Biochemist: This site poses a mixed chemical problem: an exposed strand edge with backbone hydrogen bonds to satisfy, beside a largely nonpolar patch with charges at its rim. The target is a bacterial UPF0033 domain-containing protein, and the design is an 83-residue minibinder.

Target: MVKPGSFKLEDRSYCVDLRGWMCPYPKYMLDPIFEKLPAGGGQVTILVDCPSASTDVPDAARKKGYAVRDVSWINDGEWQIVIDY

Starting design: SIFLRLRFAQDSNGNYYIVMYVTFTGNDDDSLEIYVDSNGNISVYASKNLSEEDKEKLLKILEEDSFIYDLALEALKIYKKHQ

Predicted starting complex, target first:
């Protein structure tokens, strides 16, 4: 039985993994990511391994008017940014 | 969550292309692999460990949501722009 608002987020929640990219390429992807996100809202997680990107990603999200739910360190030099759009 | 991991790559002729791994687990070995060549042509392959059930689910998501293809194409544009 499926109710409105109770569907599994795993089918519609994206995690965009930009780890392993040469700096500054992750920064250049931020506007395209936020511009292309599906209509109707949701949650996107962005993974980065560049310290400057750990602030650049929240900043870009906030400029779009999106809520930054979480900014966390997840491993040696790796960051997870959770954004509600 | 649907994990999307992008890689910049070059073929044996030195042409740039994008590989995107689309997976439920974050593991490239159980993903759909999306290749975007330098002309924007798209090819999709299933990795060796991707179950038939997950393959069908991921293919349906690709059909229903343009975000994944759009992101792969934007990544190619950025890669070419900054060469």
């Amino acid at each position: 039985m499926v109710k409105p608002g109770s569907f599994k987020l795993e089918d519609r929640s994206y995690c965009v993994d930009l780890r392993g990219w040469m700096c500054p390429y992750p920064k250049y992807m931020l506007d395209p990511i936020f511009e292309k996100l599906p209509a109707g809202g949701g949650q996107v997680t962005i993974l980065v391994d560049c310290p400057s990107a750990s602030t650049d990603v929240p900043d870009a999200a906030r400029k779009k008017g999106y809520a930054v739910r979480d900014v966390s360190w997840i491993n040696d030099g790796e960051w997870q940014i959770v954004i509600d759009y | 969550s649907i994990f999307l991991r992008l890689r910049f790559a070059q073929d044996s002729n030195g042409n740039y292309y994008i590989v995107m791994y689309v997976t439920f687990t974050g593991n490239d070995d159980d993903s759909l692999e999306i290749y975007v060549d330098s002309n924007g042509n798209i090819s999709v392959y299933a990795s060796k460990n991707l179950s038939e059930e997950d393959k069908e689910k991921l293919l349906k998501i690709l059909e229903e949501d343009s975000f994944i293809y759009d992101l792969a194409l934007e990544a190619l544009k950025i890669y070419k722009k900054h060469q």

Structural biologist: Every structure here is modeled, and every verdict on binding is a prediction from those models, not a measurement. The binder's first strand pairs with the target's strand, while its second helix covers the neighboring patch. Each step mutates the binder and is compared with the running best, initially the starting design.

Biochemist: We begin with Ile2 to Gln, Phe8 to Val and Ile61 to Tyr. Ile2 and, faintly, Ile61 touch target Tyr14; Phe8 meets target Trp21. Is this likely to hurt the interaction?

Structural biologist: Yes, predicted binding is far worse, so the start stays. Gln2 keeps its backbone hydrogen bonds but leaves Tyr14, Val8 still touches Trp21, and Tyr61 meets target Lys8. Lost nonpolar cover may matter, but no mutation is isolated.

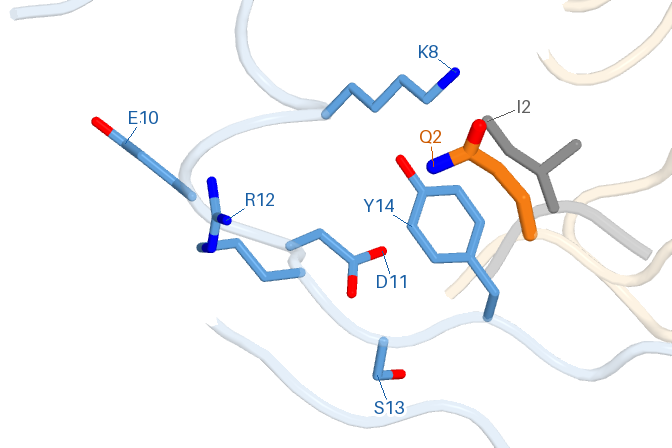
Ile2 to Gln near target Ser13 and Tyr14, with the old side chain gray, the new one orange and target residues blue. Only one of the repeated predictions is pictured each time, with dashes for its possible hydrogen bonds; the description keeps to bonds found in a majority of the models.

Biochemist: Summarize the predicted consequence of Ser31 to Ala, at a loop position with no steady target contact.

Structural biologist: Essentially unaltered binding in the model. Alanine makes no steady contact either, and is not kept.

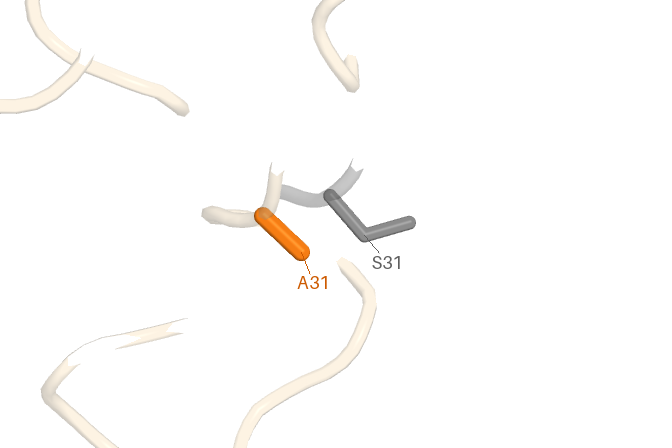
Ser31 to Ala, with no target residue close enough to draw.

Biochemist: Ile2 also pairs its backbone with target Ser13 and Cys15. Going by the predictions, would I regret ordering Ile2 to Lys?

Structural biologist: Probably; predicted binding gets worse. Lys2 keeps the pairing and the Tyr14 contact and hydrogen-bonds to target Asp11's backbone, but binder Ile68 leaves Tyr14. A charged chain may suit that ring less well. Ile2 stays.

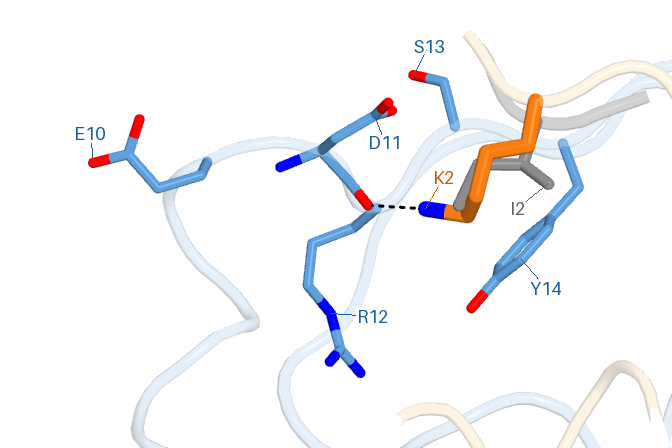
Ile2 to Lys beside target Asp11, Ser13 and Tyr14.

Biochemist: Now Ile2 to Phe, Phe24 to Leu and Ala75 to Arg. Ile2 is on the paired strand, Phe24 has no steady contact, and Ala75 touches target Met29. Is the modeled binder worse afterward?

Structural biologist: Yes, it is predicted to bind far worse and is dropped. Phe2 touches Tyr14 but loses its backbone pairing, Leu24 stays uninvolved, and Arg75 meets Trp21 and Met29. Frayed pairing or a charge in a greasy spot could each contribute.

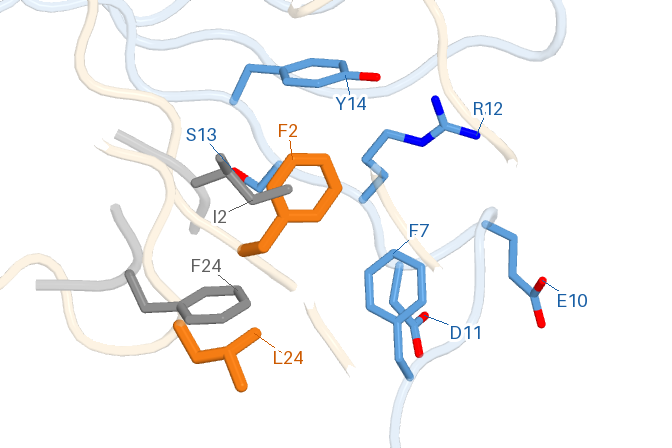
Ile2 to Phe and Phe24 to Leu, with target Phe7, Ser13 and Tyr14.

Biochemist: Take Leu4 to Asn, Leu6 to Phe and Glu74 to Pro. On the target, Leu4 touches Tyr14 and Val16, Leu6 contacts and hydrogen-bonds to Trp21, and Glu74 meets Pro32 and Lys36. Is this variant predicted to be worse?

Structural biologist: Yes, far worse, and nothing is kept. Asn4 retains only backbone pairing, Phe6 trades Trp21 for target Val16 and Leu18, and Pro74 loses Lys36. Proline also tends to disrupt helices, so there are several suspects.

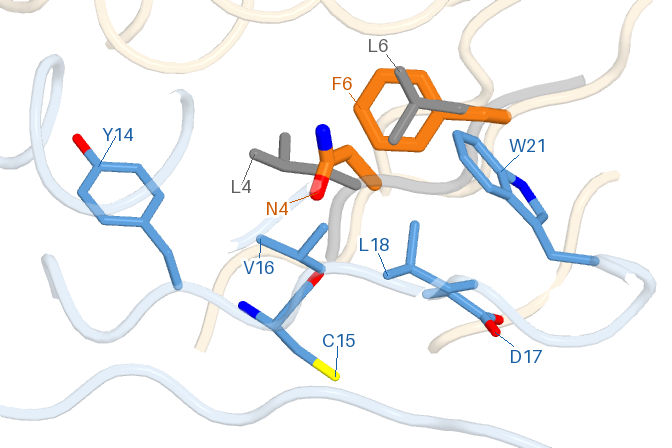
Leu4 to Asn and Leu6 to Phe along target Tyr14, Val16, Leu18 and Trp21.

Biochemist: Arg5 lies against target Asp17, and Glu74 against Pro32 and Lys36. True or false: Arg5 to Thr with Glu74 to Trp weakens predicted binding.

Structural biologist: True, the model has it weaker, so both are dropped. Thr5 still touches Asp17, while Trp74 keeps only Pro32. Removing a carboxylate near Lys36 is a plausible cost, though untested alone.

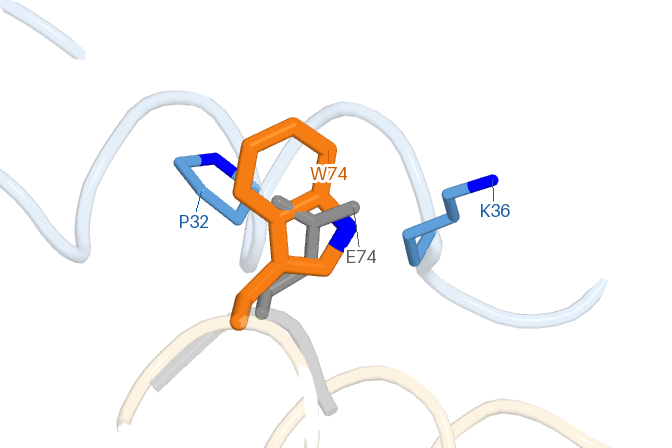
Glu74 to Trp beside target Pro32 and Lys36.

Biochemist: Ser1 grazes target Ser13; Asp65 hydrogen-bonds to Tyr14 and touches target Pro38. Are Ser1 to Tyr and Asp65 to Trp likely to hurt?

Structural biologist: Yes, the prediction is far worse, and the start stands. The pose shifts, with Tyr1 against Ser13 and Cys15, and Trp65 against Tyr14 without the hydrogen bond. Binder Ile2 and Leu4 both leave Tyr14, suggesting that added bulk displaces useful contacts.

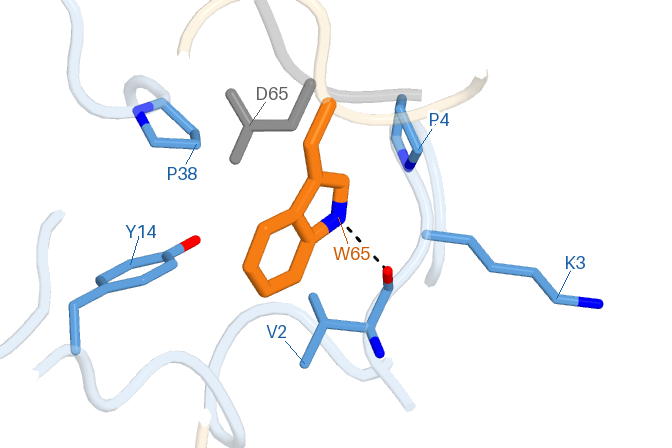
Asp65 to Trp near target Pro4, Tyr14 and Pro38.

Biochemist: Ile2 still rests against Tyr14, and Tyr69 has no steady target contact. What is the predicted consequence of Ile2 to Leu with Tyr69 to Leu?

Structural biologist: Enhanced binding in the model, making this the running best. Leu2 keeps the pairing and Tyr14 while also reaching target Phe7. Binder Leu6 gains a backbone hydrogen bond to Asp17 and touches Leu18. Leucine's more distant branch may fit the aromatic pair better, although Leu69, still without contact, could help indirectly.

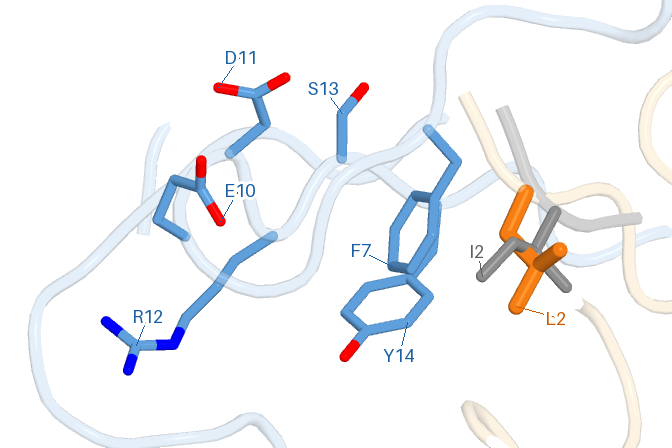
Ile2 to Leu beside target Phe7 and Tyr14.

Biochemist: With Leu2 against Phe7 and Tyr14, and Leu6 against Asp17, Leu18 and Trp21, would the predictions make me regret Leu2 to Ile plus Leu6 to Lys?

Structural biologist: Probably; modeled binding is far worse, so both leucines stay. Ile2 loses Phe7. Lys6 keeps a Trp21 contact but loses Leu18 and its hydrogen bonds, which probably loosens that end of the strand.

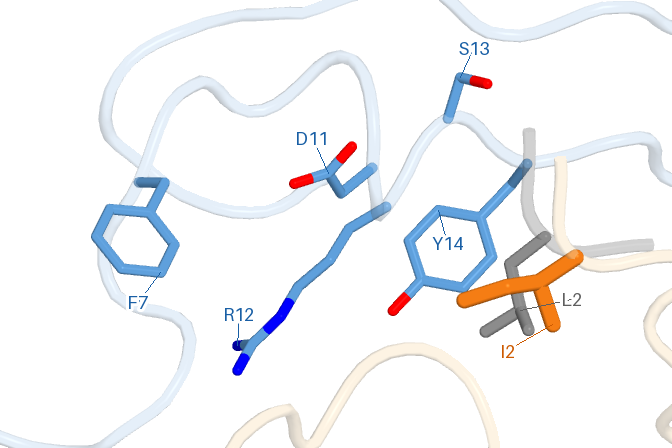
Leu2 to Ile near target Phe7 and Tyr14.

Biochemist: Next come Leu2 to Phe, Phe67 to Leu and Leu71 to Val. Leu2 covers the aromatic pair. Phe67 spans target Tyr14, Val16, Ile33, Lys36, Leu37 and Pro38, and Leu71 touches Val16, Met29 and Ile33. Is the result a worse binder in the model?

Structural biologist: Yes, predicted to be far worse, and it is dropped. The model cannot place it reliably, so new contacts are unknown. Shrinking neighboring nonpolar residues together may underfill the patch, but Phe2 could also be responsible.

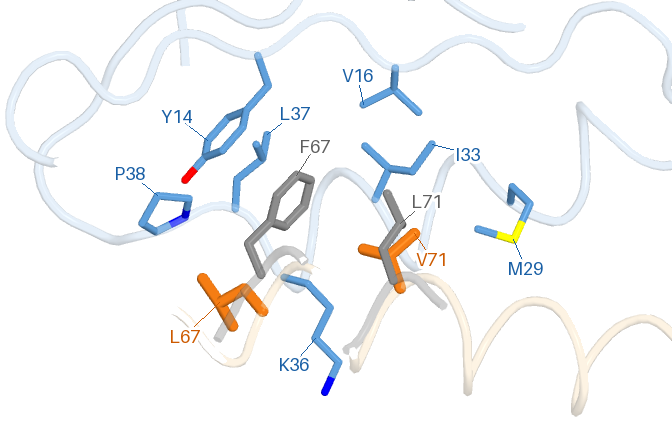
Phe67 to Leu and Leu71 to Val, overlaid on the earlier design's pose, near target Val16, Met29 and Ile33.

Biochemist: Glu64 just brushes target Leu9. Is the Glu64 to Asp variant predicted to bind worse?

Structural biologist: No, they are comparable in the model. Asp64 keeps the charge and the marginal contact, so little changes. Glu64 stays.

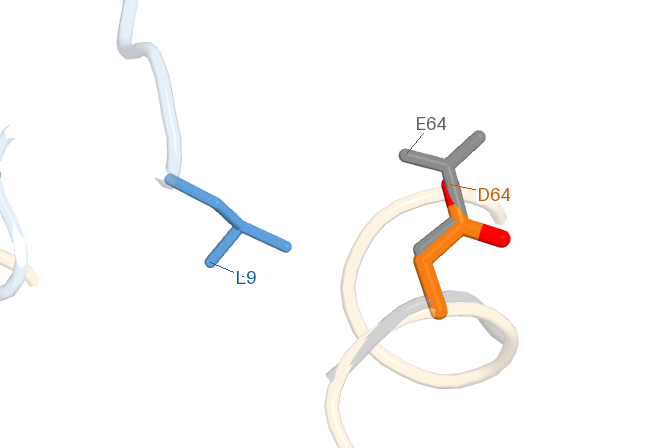
Glu64 to Asp near target Leu9.

Biochemist: Arg5 now forms a salt bridge with Asp17 but sits near target Arg19. Ile61 touches Phe7, and Phe67 spans the nonpolar patch. True or false: Arg5 to Asn, Ile61 to Leu and Phe67 to Ile weaken predicted binding.

Structural biologist: False; the prediction barely shifts, and none is kept. Asn5 touches Asp17, Leu61 adds target Leu9, and Ile67 retains only Tyr14 and Lys36. New contacts, including a salt bridge from binder Asp70 to Lys36, may offset the losses.

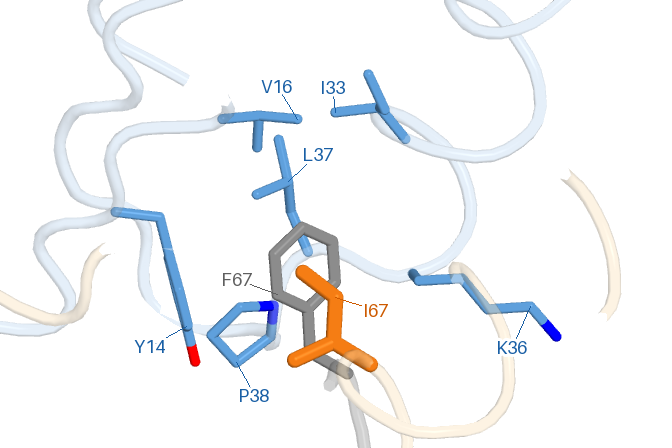
Phe67 to Ile among target Tyr14, Val16, Ile33 and Lys36.

Biochemist: In the running best, Asp70 lies against Lys36. Is Asp70 to Asn likely to hurt?

Structural biologist: No, the predicted interaction stays about the same. Asn70 keeps the contact, suggesting that this charge is dispensable. Asp70 remains.

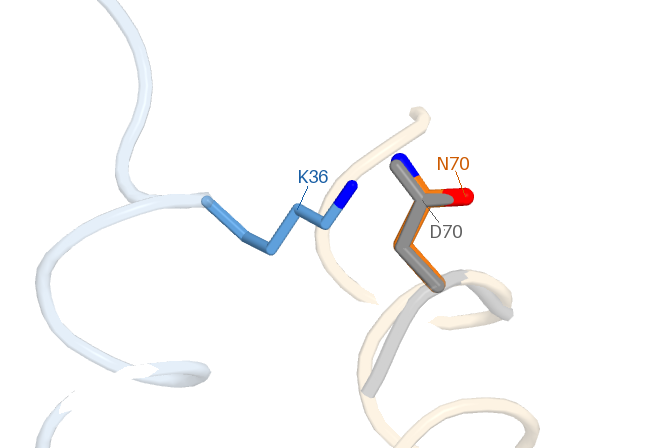
Asp70 to Asn beside target Lys36.

Biochemist: Summarize the prediction for Leu2 to Ser, where leucine touches Phe7 and Tyr14.

Structural biologist: Reduced binding in the model, so Leu2 stays. Serine preserves the backbone pairing and touches Tyr14, but misses Phe7, and binder Ser1 loses its hydrogen bond to Ser13. The side chain's nonpolar reach appears to matter in its own right.

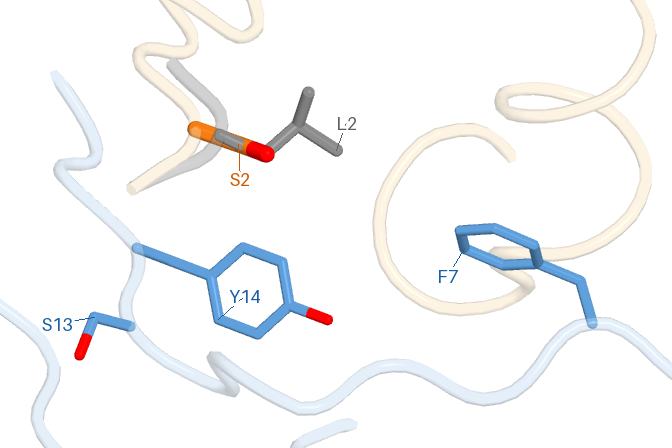
Leu2 to Ser near target Phe7, Ser13 and Tyr14.

Biochemist: Starting from that leucine on the aromatic pair and Asp70 on Lys36, would the model have me regret Leu2 to His with Asp70 to Tyr?

Structural biologist: Probably; predicted binding is far worse, and both are dropped. His2 exchanges Phe7 for Leu9. Tyr70 keeps Lys36 and adds contact and a hydrogen bond with Pro32, yet binder Phe67 leaves Val16 and Pro38. Gains at the rim apparently fail to repay lost nonpolar contact.

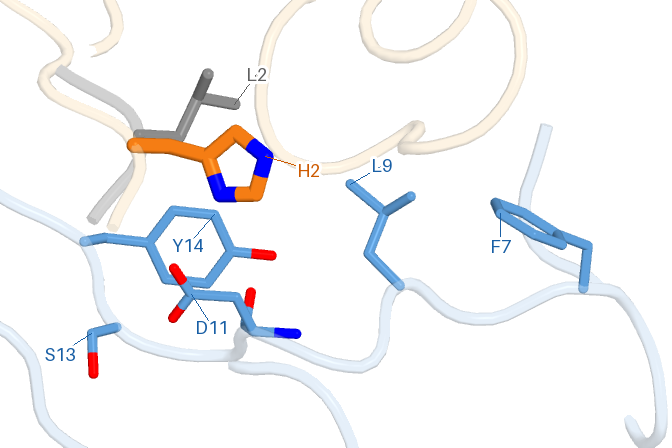
Leu2 to His near target Phe7, Leu9 and Tyr14.

Biochemist: Arg5 has both Asp17 and Arg19 as target neighbors. Is the binder predicted to be worse after Arg5 to His?

Structural biologist: No, modeled binding is about the same, and Arg5 stays. His5 touches Asp17 without the salt bridge, but also avoids the like charge. Those effects may cancel.

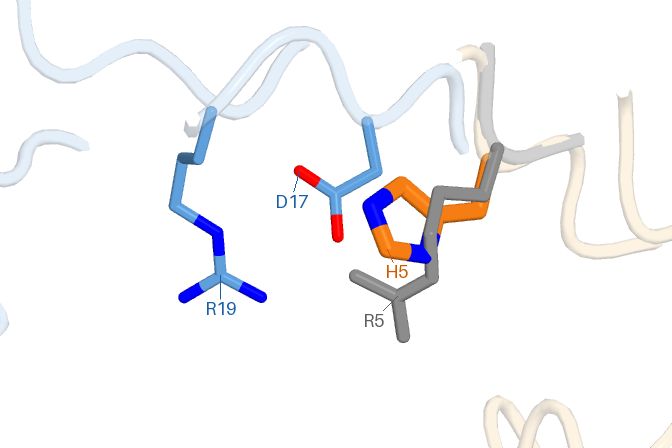
Arg5 to His beside target Asp17 and Arg19.

Biochemist: Consider Ser1 to Pro, Leu2 to Tyr and Leu4 to Tyr. Ser1 hydrogen-bonds to Ser13, Leu2 pairs with Ser13 and Cys15, and Leu4 with Cys15 and Asp17. Is this variant predicted to be worse?

Structural biologist: Yes, far worse, so it is discarded. Pro1 and Tyr2 only skim the target around Asp11. Tyr4 touches Tyr14 and pairs with Cys15 but loses Asp17. The strand seems to peel away, though the cause cannot be assigned to one mutation.

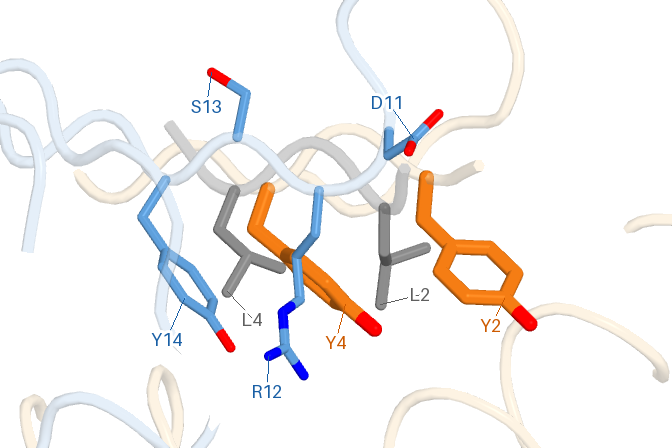
Leu2 to Tyr and Leu4 to Tyr near target Asp11 through Tyr14, with the old binder overlaid on the new pose.

Biochemist: Phe8 rests against target Trp21. True or false: Phe8 to Arg weakens predicted binding.

Structural biologist: False, it is predicted to be stronger and becomes the running best. Arg8 keeps the Trp21 contact and hydrogen-bonds to the backbone of target Gly20 and Trp21. Binder Ile18 also reaches Trp21. Arginine can lie along a ring while donating to carbonyls, which probably explains this gain from a lone mutation.

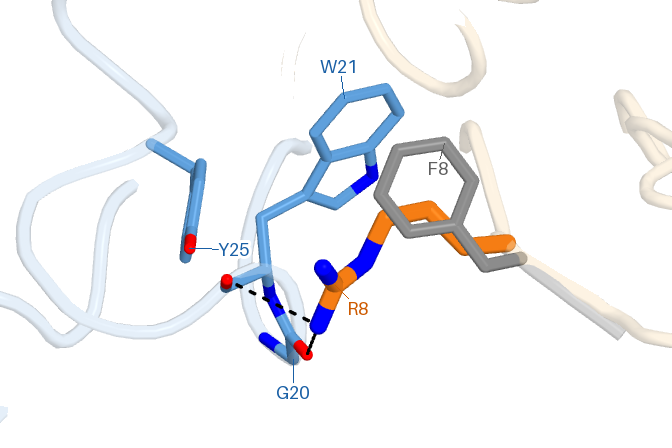
Phe8 to Arg beside target Gly20, Trp21 and Tyr25.

Biochemist: Arg7 grazes Trp21, Ile78 touches target Tyr28, Met29 and Pro32, and Gln83 has no steady contact. Are Arg7 to Glu, Ile78 to Val and Gln83 to Asn likely to hurt?

Structural biologist: No, they are predicted to help, and all are kept. Glu7 still grazes Trp21, Val78 keeps Tyr28 and Met29 but loses Pro32, and Asn83 brushes target Tyr25. These contacts do not explain the gain.

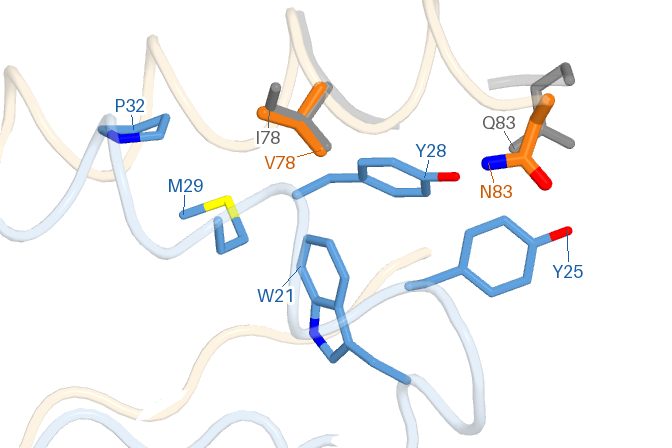
Ile78 to Val and Gln83 to Asn near target Tyr25, Tyr28, Met29 and Pro32.

Biochemist: Which design is best overall?

Structural biologist: That last one, predicted to bind far better than the start, with a confidently modeled interface. It carries Ile2 to Leu, Arg7 to Glu, Phe8 to Arg, Tyr69 to Leu, Ile78 to Val and Gln83 to Asn.

Final design: SLFLRLERAQDSNGNYYIVMYVTFTGNDDDSLEIYVDSNGNISVYASKNLSEEDKEKLLKILEEDSFILDLALEALKVYKKHN

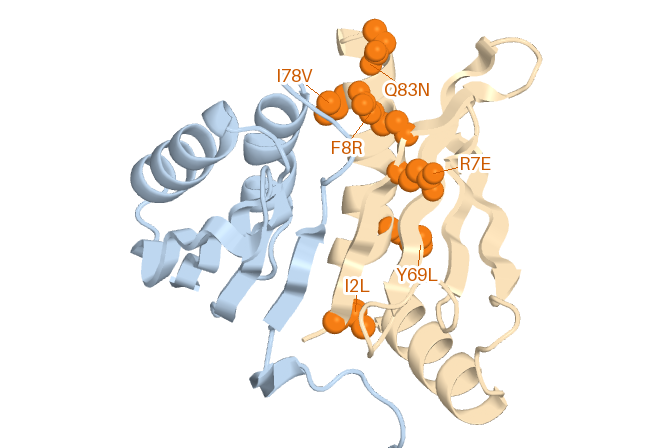
The final complex, with the target pale blue, the binder pale orange and side chains that differ from the start as orange spheres.

Biochemist: So what does this target want from a binder?

Structural biologist: The predictions favor unbroken backbone pairing from binder positions 2, 4 and 6 to target Ser13, Cys15 and Asp17. They favor leucine at 2, reaching Phe7 and Tyr14, leucine at 6 against Leu18 and Trp21, and arginine at 8, bonding to the Gly20 and Trp21 backbone. Binder Asp65 hydrogen-bonds to Tyr14. Along the helix, nonpolar Phe67, Leu71, Ala75 and Val78 cover the target's patch around Val16, Met29 and Ile33, with Glu74 beside Lys36, although isoleucine at 67 is tolerated in one combination. Binder positions 5, 31, 64 and 70 accept the modest single swaps tried.

The predictions argue against lysine or serine at 2. Less certainly, because the mutations come in groups, they disfavor aromatics at 2, replacing Leu4 or Leu6, bulky rings at 65, 70 or 74, and shrinking 67 and 71 together.